Mutations in a nanobody designed against a BolA family transcriptional regulator

The target is a BolA family transcriptional regulator from Pseudomonadota.

Target sequence: MSARSDEIHHLLMQAFNPSALQVEDESWKHAGHTGAKESGGGHFVVHITAAKFSGKSRIACHRMVNQTLKDKFGPMIHALSIHTKAL

Starting nanobody, numbered sequentially along the chain: QVQLVESGGGSVQAGGSLRLSCAASGSTDWINRMGWYRQAPGKQRELVAAIWSNGTTEYADFVKGRFTISRDNAKNTVYLQMNSLKPEDTAVYYCKARDFLGTPDEDEYQYWGQGTQVTVSS

This is the structural model for those sequences.
């Protein structure tokens, strides 16, 4: 668990009070593998289960997660794969 | 869907300047990164510069100090100011936009322009 993934985890805990939250740093899977490395952040996978996702489309749930983390894109997060589940 | 229209390419003498523009239209609310890539004959397409929606900029090592990327948020347009051009900058320059749901490895949620030719003569 990287310091970056710990911060992402903290922000999502505060924003969603999720019943389940897992943040994986998968930057190693993409380094030098699928194209030139761009400067800045890593690749993360988020699995999050929260009541706030109930009644919302998949895209709307992904918007909510990305908006919570919007200021971290560039220096911390280069790409974010999001998996949401409602209660 | 997002459409990208590049402009501003052309021919210049070494040491000259050009300004490229890329206007985005369509479903642009979710674009979080726009940038410029180039491809010279016989070479792989490579990043030149990018700008994130939060204002963070990125530059390839070969262009730092000579090129500046900027964004007009009201027009959904990014610009590349290219100064001190060299013959090795000759390439087709492509605009790219990425939805914040996209990843670098996926074609989905990534959009490319048709490219604009930049030719720098010695």

All structures and binding effects described here come from computation and would have to be confirmed by experiment.

The mutation N32->A, in CDR1, is predicted to boost binding greatly. The asparagine only grazes target F73, and the alanine makes no lasting contact, but the nanobody shifts on the target. Binder W30 now meets target N66, binder F100 meets target K70, and binder D99 forms a salt bridge with target R63, while binder N54 loses its hydrogen bond to the target K70 backbone. The smaller side chain probably helps indirectly, by letting the loops settle differently. This mutant becomes the working design.

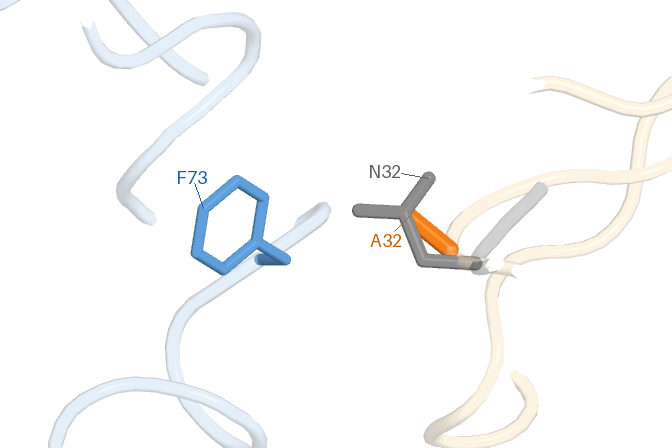
N32->A is shown near target F73, with the old side chain in gray, the new one in orange and the target in blue. The close-ups each come from a single predicted structure, whose polar contacts are dashed; the text counts only contacts that most of the models share.

The mutant D29->K + W30->Y + R98->Y is a far poorer predicted binder and is not kept. In the working design, D29 of CDR1 has no stable partner, its neighbor W30 lies against target R63 and N66, and R98 of CDR3 hydrogen-bonds to the backbone of target H78. The mutant cannot be placed reliably, and no single mutation can be blamed.

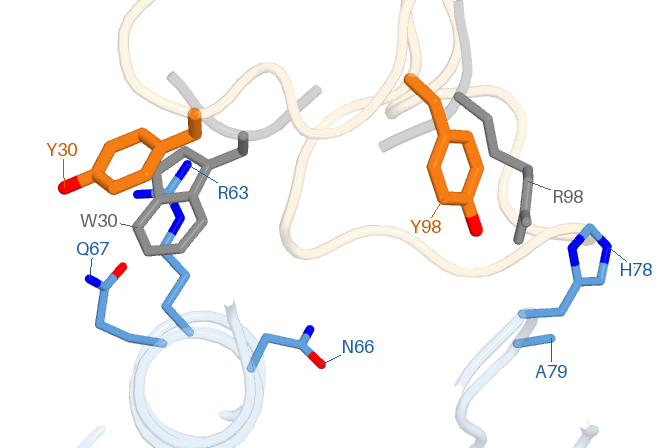
W30->Y and R98->Y are shown with target R63, N66, Q67, H78 and A79.

On its own, R98->L is expected to reduce affinity sharply. A leucine side chain cannot donate a hydrogen bond to the target H78 backbone, and it finds no steady contact in exchange. This suggests that the long, polar arginine anchors CDR3, and it stays in the working design.

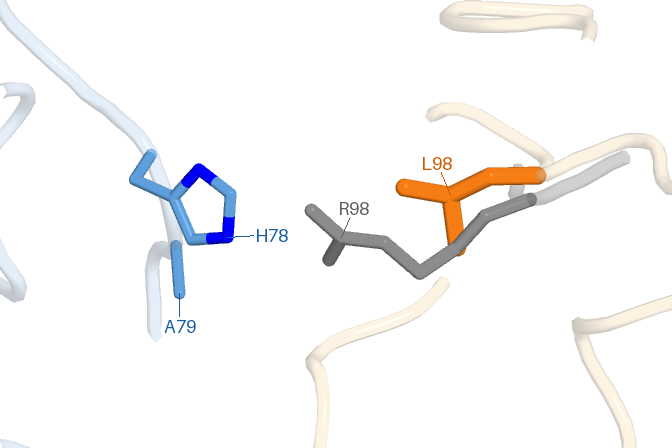
R98->L is shown beside target H78 and A79.

Combining A32->N in CDR1 with S53->A + T56->Y in CDR2 is expected to hurt considerably. Binder Y56 rests on target G74 and P75, where threonine only brushes P75, and position 53 has no regular contact in either form. However, the interactions that binder W30, D99 and F100 gained with A32 disappear. The restored asparagine is thus a plausible cause, though it is not isolated here, and the mutant is set aside.

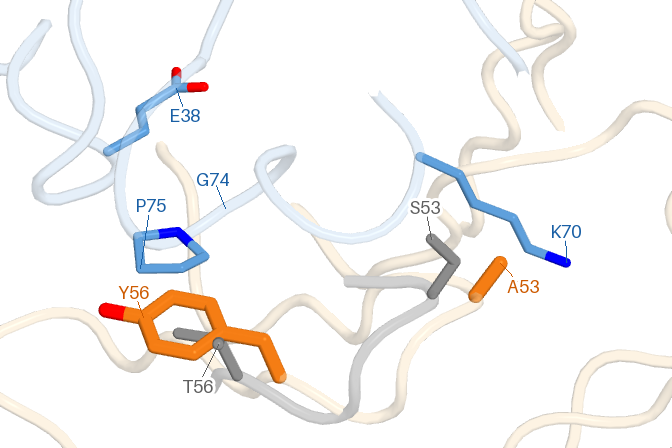
T56->Y and S53->A are shown with target E38, K70, G74 and P75.

With N54->G + D99->V + L101->F, the nanobody is much less likely to bind, by the model, and has no well-defined placement. Glycine removes the CDR2 side chain that hydrogen-bonds to the backbone of target D71 and F73. In CDR3, valine cannot keep the salt bridge to target R63, and phenylalanine adds bulk where leucine fits against target H62 and R63. Any of these could contribute, and none is retained.

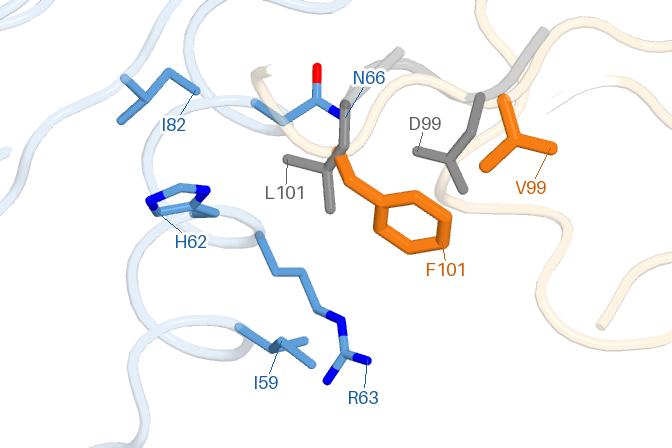
L101->F and D99->V are shown with target I59, H62, R63, N66 and I82.

The CDR2 mutation W52->Y is predicted to diminish binding substantially. Like tryptophan, tyrosine lies against target F73, G74 and H78, and it adds a hydrogen bond to H78. Binder A32 and R33 gain contact with target F73 and H78, respectively, while binder W30 loses target N66. These contacts do not readily explain so large a loss, although the broader indole ring may cover the patch better.

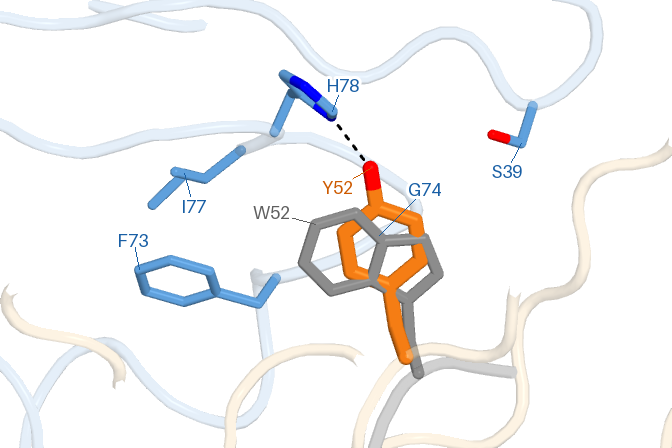
W52->Y is shown with target S39, F73, G74, I77 and H78.

At the same position, W52->L is expected to hurt severely, and no dependable complex emerges. Leucine is hydrophobic but offers no flat ring to target F73, G74 and H78. Together with the tyrosine result, this points to a need for the size and shape of tryptophan, which is retained.

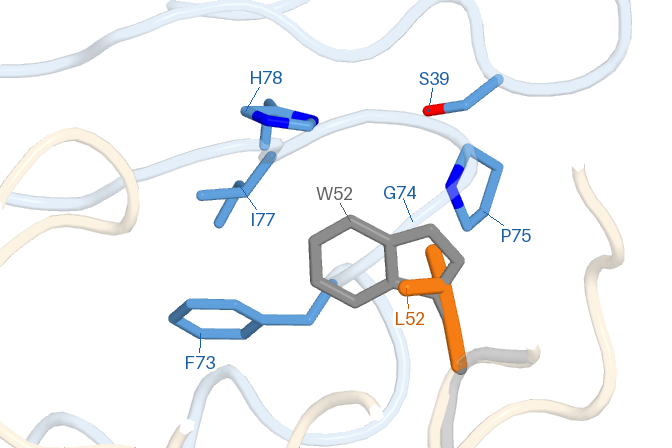
W52->L, overlaid on the working design's pose, is shown with target F73, G74, P75 and H78.

The mutation E58->N, also in CDR2, gives a much poorer predicted binder whose position on the target is uncertain. The glutamate contacts target A36 and S39 and hydrogen-bonds to S39. Asparagine is both shorter and uncharged, and its amide may be a weaker partner for the serine than a carboxylate. The working design keeps E58.

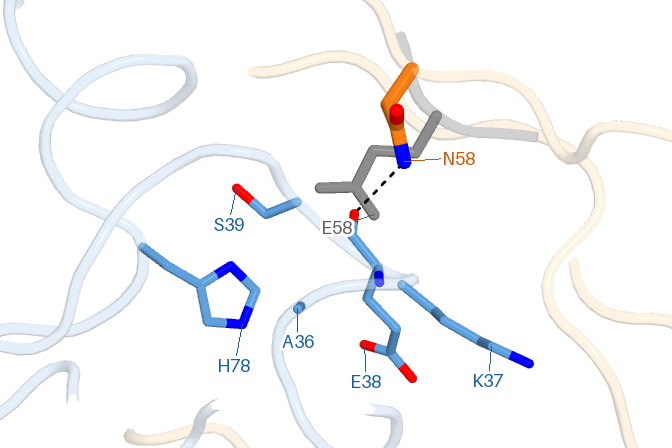
E58->N is shown with target A36, K37, E38, S39 and H78.

The combination W52->L + T57->Y + D105->W is expected to reduce affinity greatly and is dropped. Before mutation, T57 in CDR2 only skims target E38 and S39, and D105 in CDR3 skims target H30 and H33. The mutant yields no reliable complex, but neither does W52->L alone, so little can be learned about the two new aromatic residues.

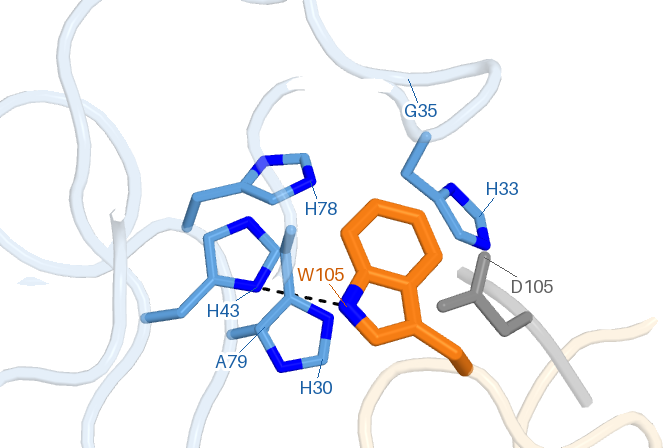
D105->W is shown with target H30, H33, G35, H43, H78 and A79.

By the model, N54->K + F100->W + L101->K makes binding far less likely, leaving the orientation unresolved. It replaces the binder asparagine that bonds to the target backbone, enlarges the CDR3 ring lying on target N66, K70 and F73, and puts a positive charge where leucine meets target H62 and R63. Repulsion from R63 is one possible cause among several. The working design is unchanged.

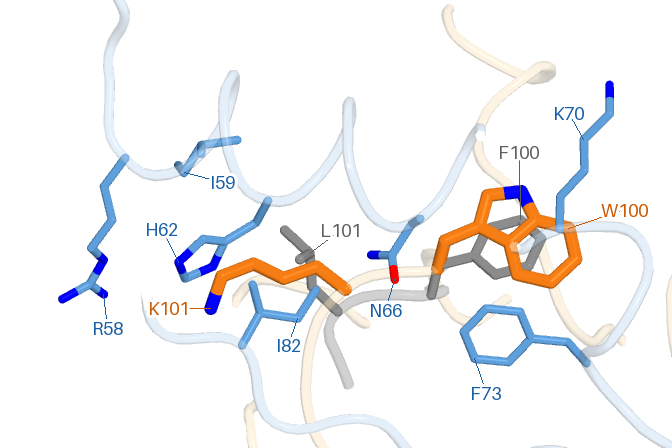
F100->W and L101->K are shown with target I59, H62, N66, K70 and F73.

The single mutation F100->P is predicted to diminish binding markedly and is not adopted. Proline still touches target N66 and F73 but does not reach K70, and binder W30 loses its contact with target N66. The loss may reflect the missing aromatic surface, the constraint proline places on the CDR3 backbone, or both.

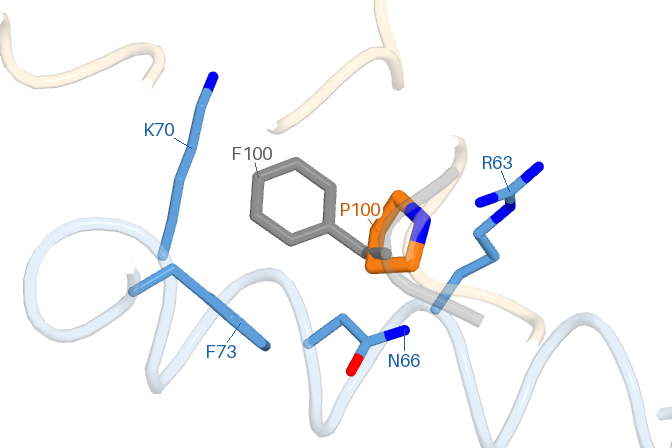
F100->P is shown with target R63, N66, K70 and F73.

The mutant D29->F + A32->L + E58->N is a far poorer predicted binder, with no trustworthy placement, and is discarded. Neither binder D29 nor A32 holds a steady target contact beforehand, whereas E58 bonds to target S39. Because E58->N is already damaging alone, the effect of the larger CDR1 side chains remains unknown.

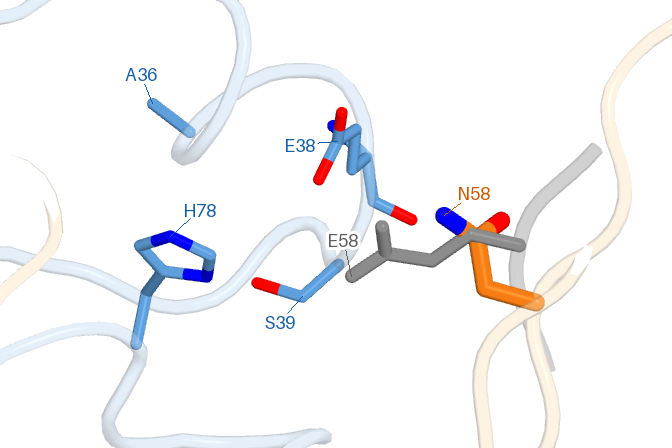
E58->N is shown with target A36, E38, S39 and H78.

In CDR2, N54->R is expected to hurt a great deal. Arginine lies against target D71 and forms a salt bridge with it, but the asparagine's hydrogen bonds to the backbone of target D71 and F73 are gone, and binder W30 parts from target N66. The long side chain may disturb the seating of nearby loops more than the charge pair can repay. It is not carried forward.

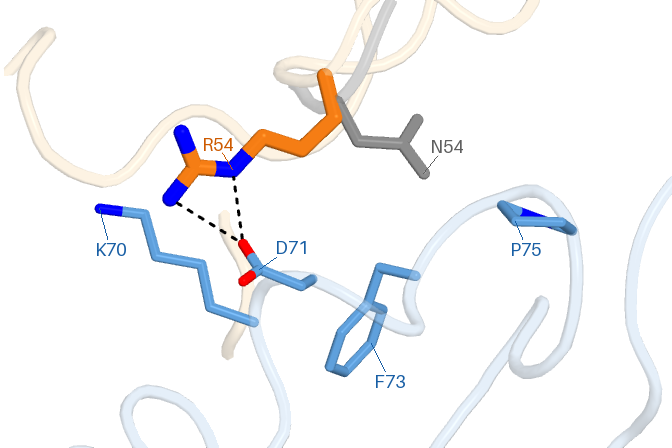
N54->R is shown with target K70, D71, F73 and P75.

The combination N54->V + E58->D + F100->Y is expected to enhance affinity and becomes the working design. Binder V54 rests against target D71, so the asparagine's backbone hydrogen bonds appear dispensable in this setting. Binder D58 keeps a carboxylate and bonds to the backbone of target S39, despite touching the like-charged target E38. Since aspartate is about as short as asparagine, charge may matter more than length here. Binder Y100 preserves the ring contacts with target N66, K70 and F73. The gain cannot be assigned to any one mutation.

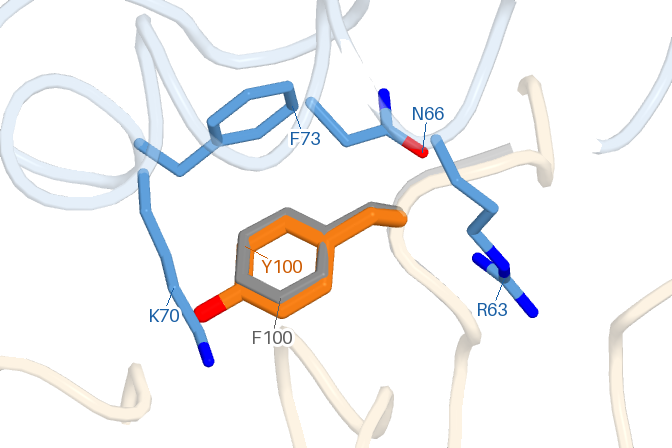
F100->Y is shown with target R63, N66, K70 and F73.

The CDR1 mutation R33->Y is predicted to diminish binding. Arginine makes only light contact with target E38 and H78, and tyrosine makes none that persists. The positive charge may be useful near the acidic target E38 even without close packing, and R33 stays.

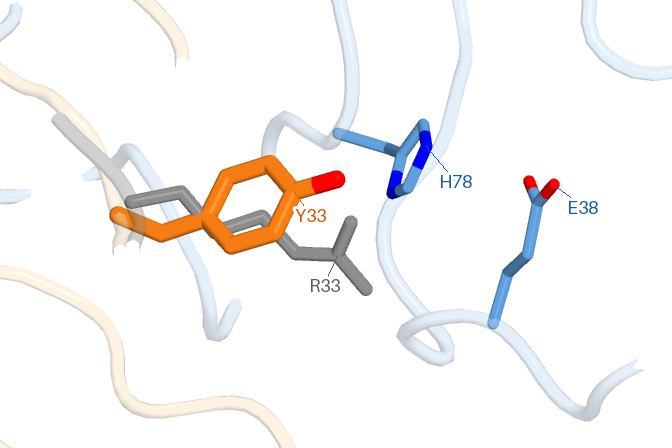
R33->Y is shown beside target E38 and H78.

In CDR3, Y109->E is expected to reduce affinity strongly and is rejected. Tyrosine lightly touches target R58 and I59. Glutamate could in principle pair with that arginine, but it makes no stable contact, and binder P104 loses its packing against target A79. The tyrosine may therefore support the shape of the loop more than its slight target contact suggests.

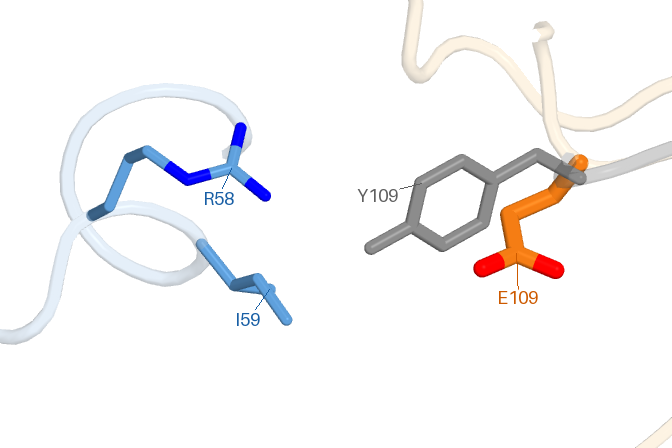
Y109->E is shown beside target R58 and I59.

The mutant R33->K + D99->I + Y109->R is much less likely to bind, by the model, and adopts no convincing pose. Lysine keeps the charge near target E38, but isoleucine cannot form the salt bridge to target R63, and the new arginine could be repelled by target R58. These effects cannot be separated, and none of the mutations is kept.

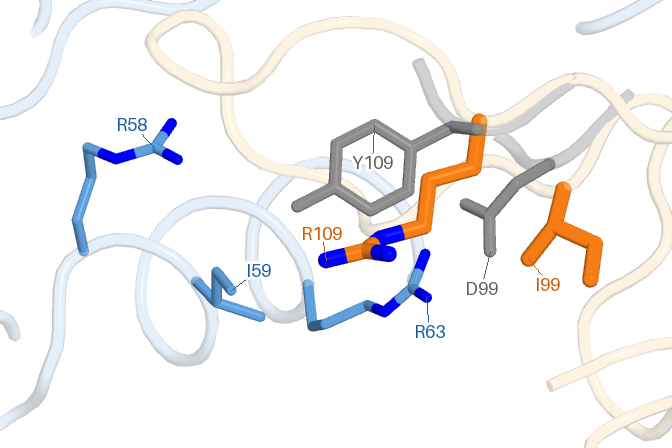
Y109->R and D99->I, overlaid on the working design's pose, are shown with target R58, I59 and R63.

The CDR3 mutation L101->S is expected to hurt badly. Leucine fits against H62 and R63 on a target helix, whereas serine only grazes target N66 and L80. Binder E108 gains a salt bridge to target R58, and binder Y109 bonds to that arginine and settles against target I59. These additions apparently cannot replace the leucine's nonpolar packing, so L101 remains.

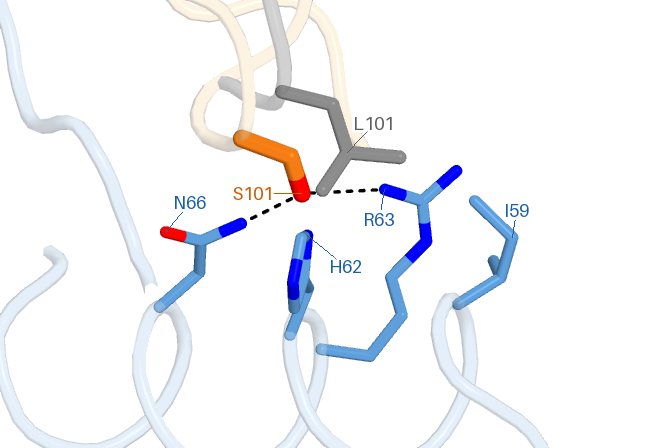
L101->S is shown with target I59, H62, R63 and N66.

Nearby in CDR3, T103->I is predicted to boost binding and is carried forward. Threonine only brushes L80 and S81 on a target strand, while isoleucine makes fuller contact with S81. Elsewhere, the hydrogen bond from binder D58 moves from the backbone of target S39 to its side chain. Isoleucine keeps the branched shape of threonine and adds nonpolar bulk, which probably fills the space against the strand better.

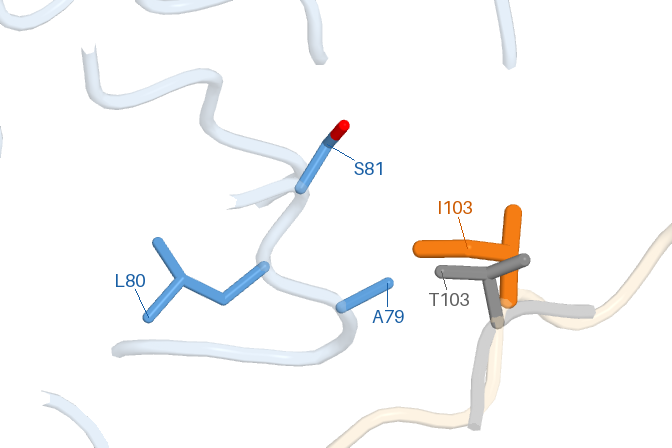
T103->I is shown with target A79, L80 and S81.

The best design overall carries N32->A + N54->V + E58->D + F100->Y + T103->I. It is a far better predicted binder than the starting nanobody, and its interface is modelled with confidence.

Final sequence: QVQLVESGGGSVQAGGSLRLSCAASGSTDWIARMGWYRQAPGKQRELVAAIWSVGTTDYADFVKGRFTISRDNAKNTVYLQMNSLKPEDTAVYYCKARDYLGIPDEDEYQYWGQGTQVTVSS

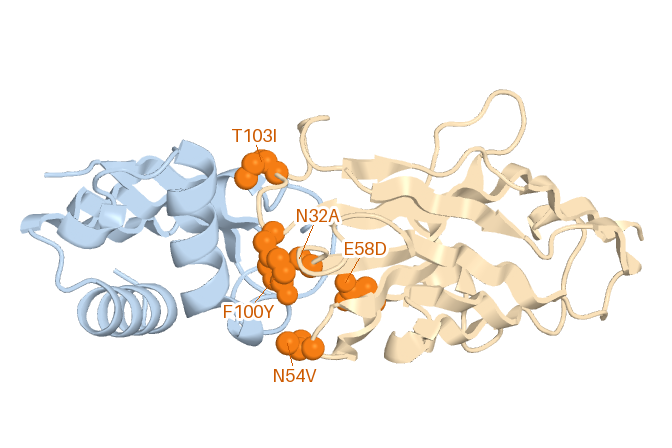
The whole final complex is shown with the target in pale blue, the binder in pale orange and the side chains that differ from the start as orange spheres.

Against this target, the predictions favor aromatic and aliphatic packing supported by a few polar anchors. Binder W52 covers target F73, G74 and H78, and neither smaller replacement serves. Along the target helix, binder W30 lies on R63 and N66, a nonpolar binder L101 on H62 and R63, and a phenylalanine or tyrosine at binder position 100 on N66, K70 and the adjoining F73. Binder I103 and P104 extend the packing onto the target strands at S81, H43 and A79. The polar anchors are binder R98 to the target H78 backbone, binder D99 to target R63, binder R33 to target E38, and a carboxylate at binder position 58 to target S39.

The predictions also favor a small residue at binder position 32, a compact one such as valine or asparagine at 54, and tyrosine over glutamate at 109. They disfavor arginine at 54, proline at 100, serine at 101, and the neutral replacements tried at 33, 58 and 98. A new salt bridge or hydrogen bond is not expected to help by itself when it comes at the cost of established packing.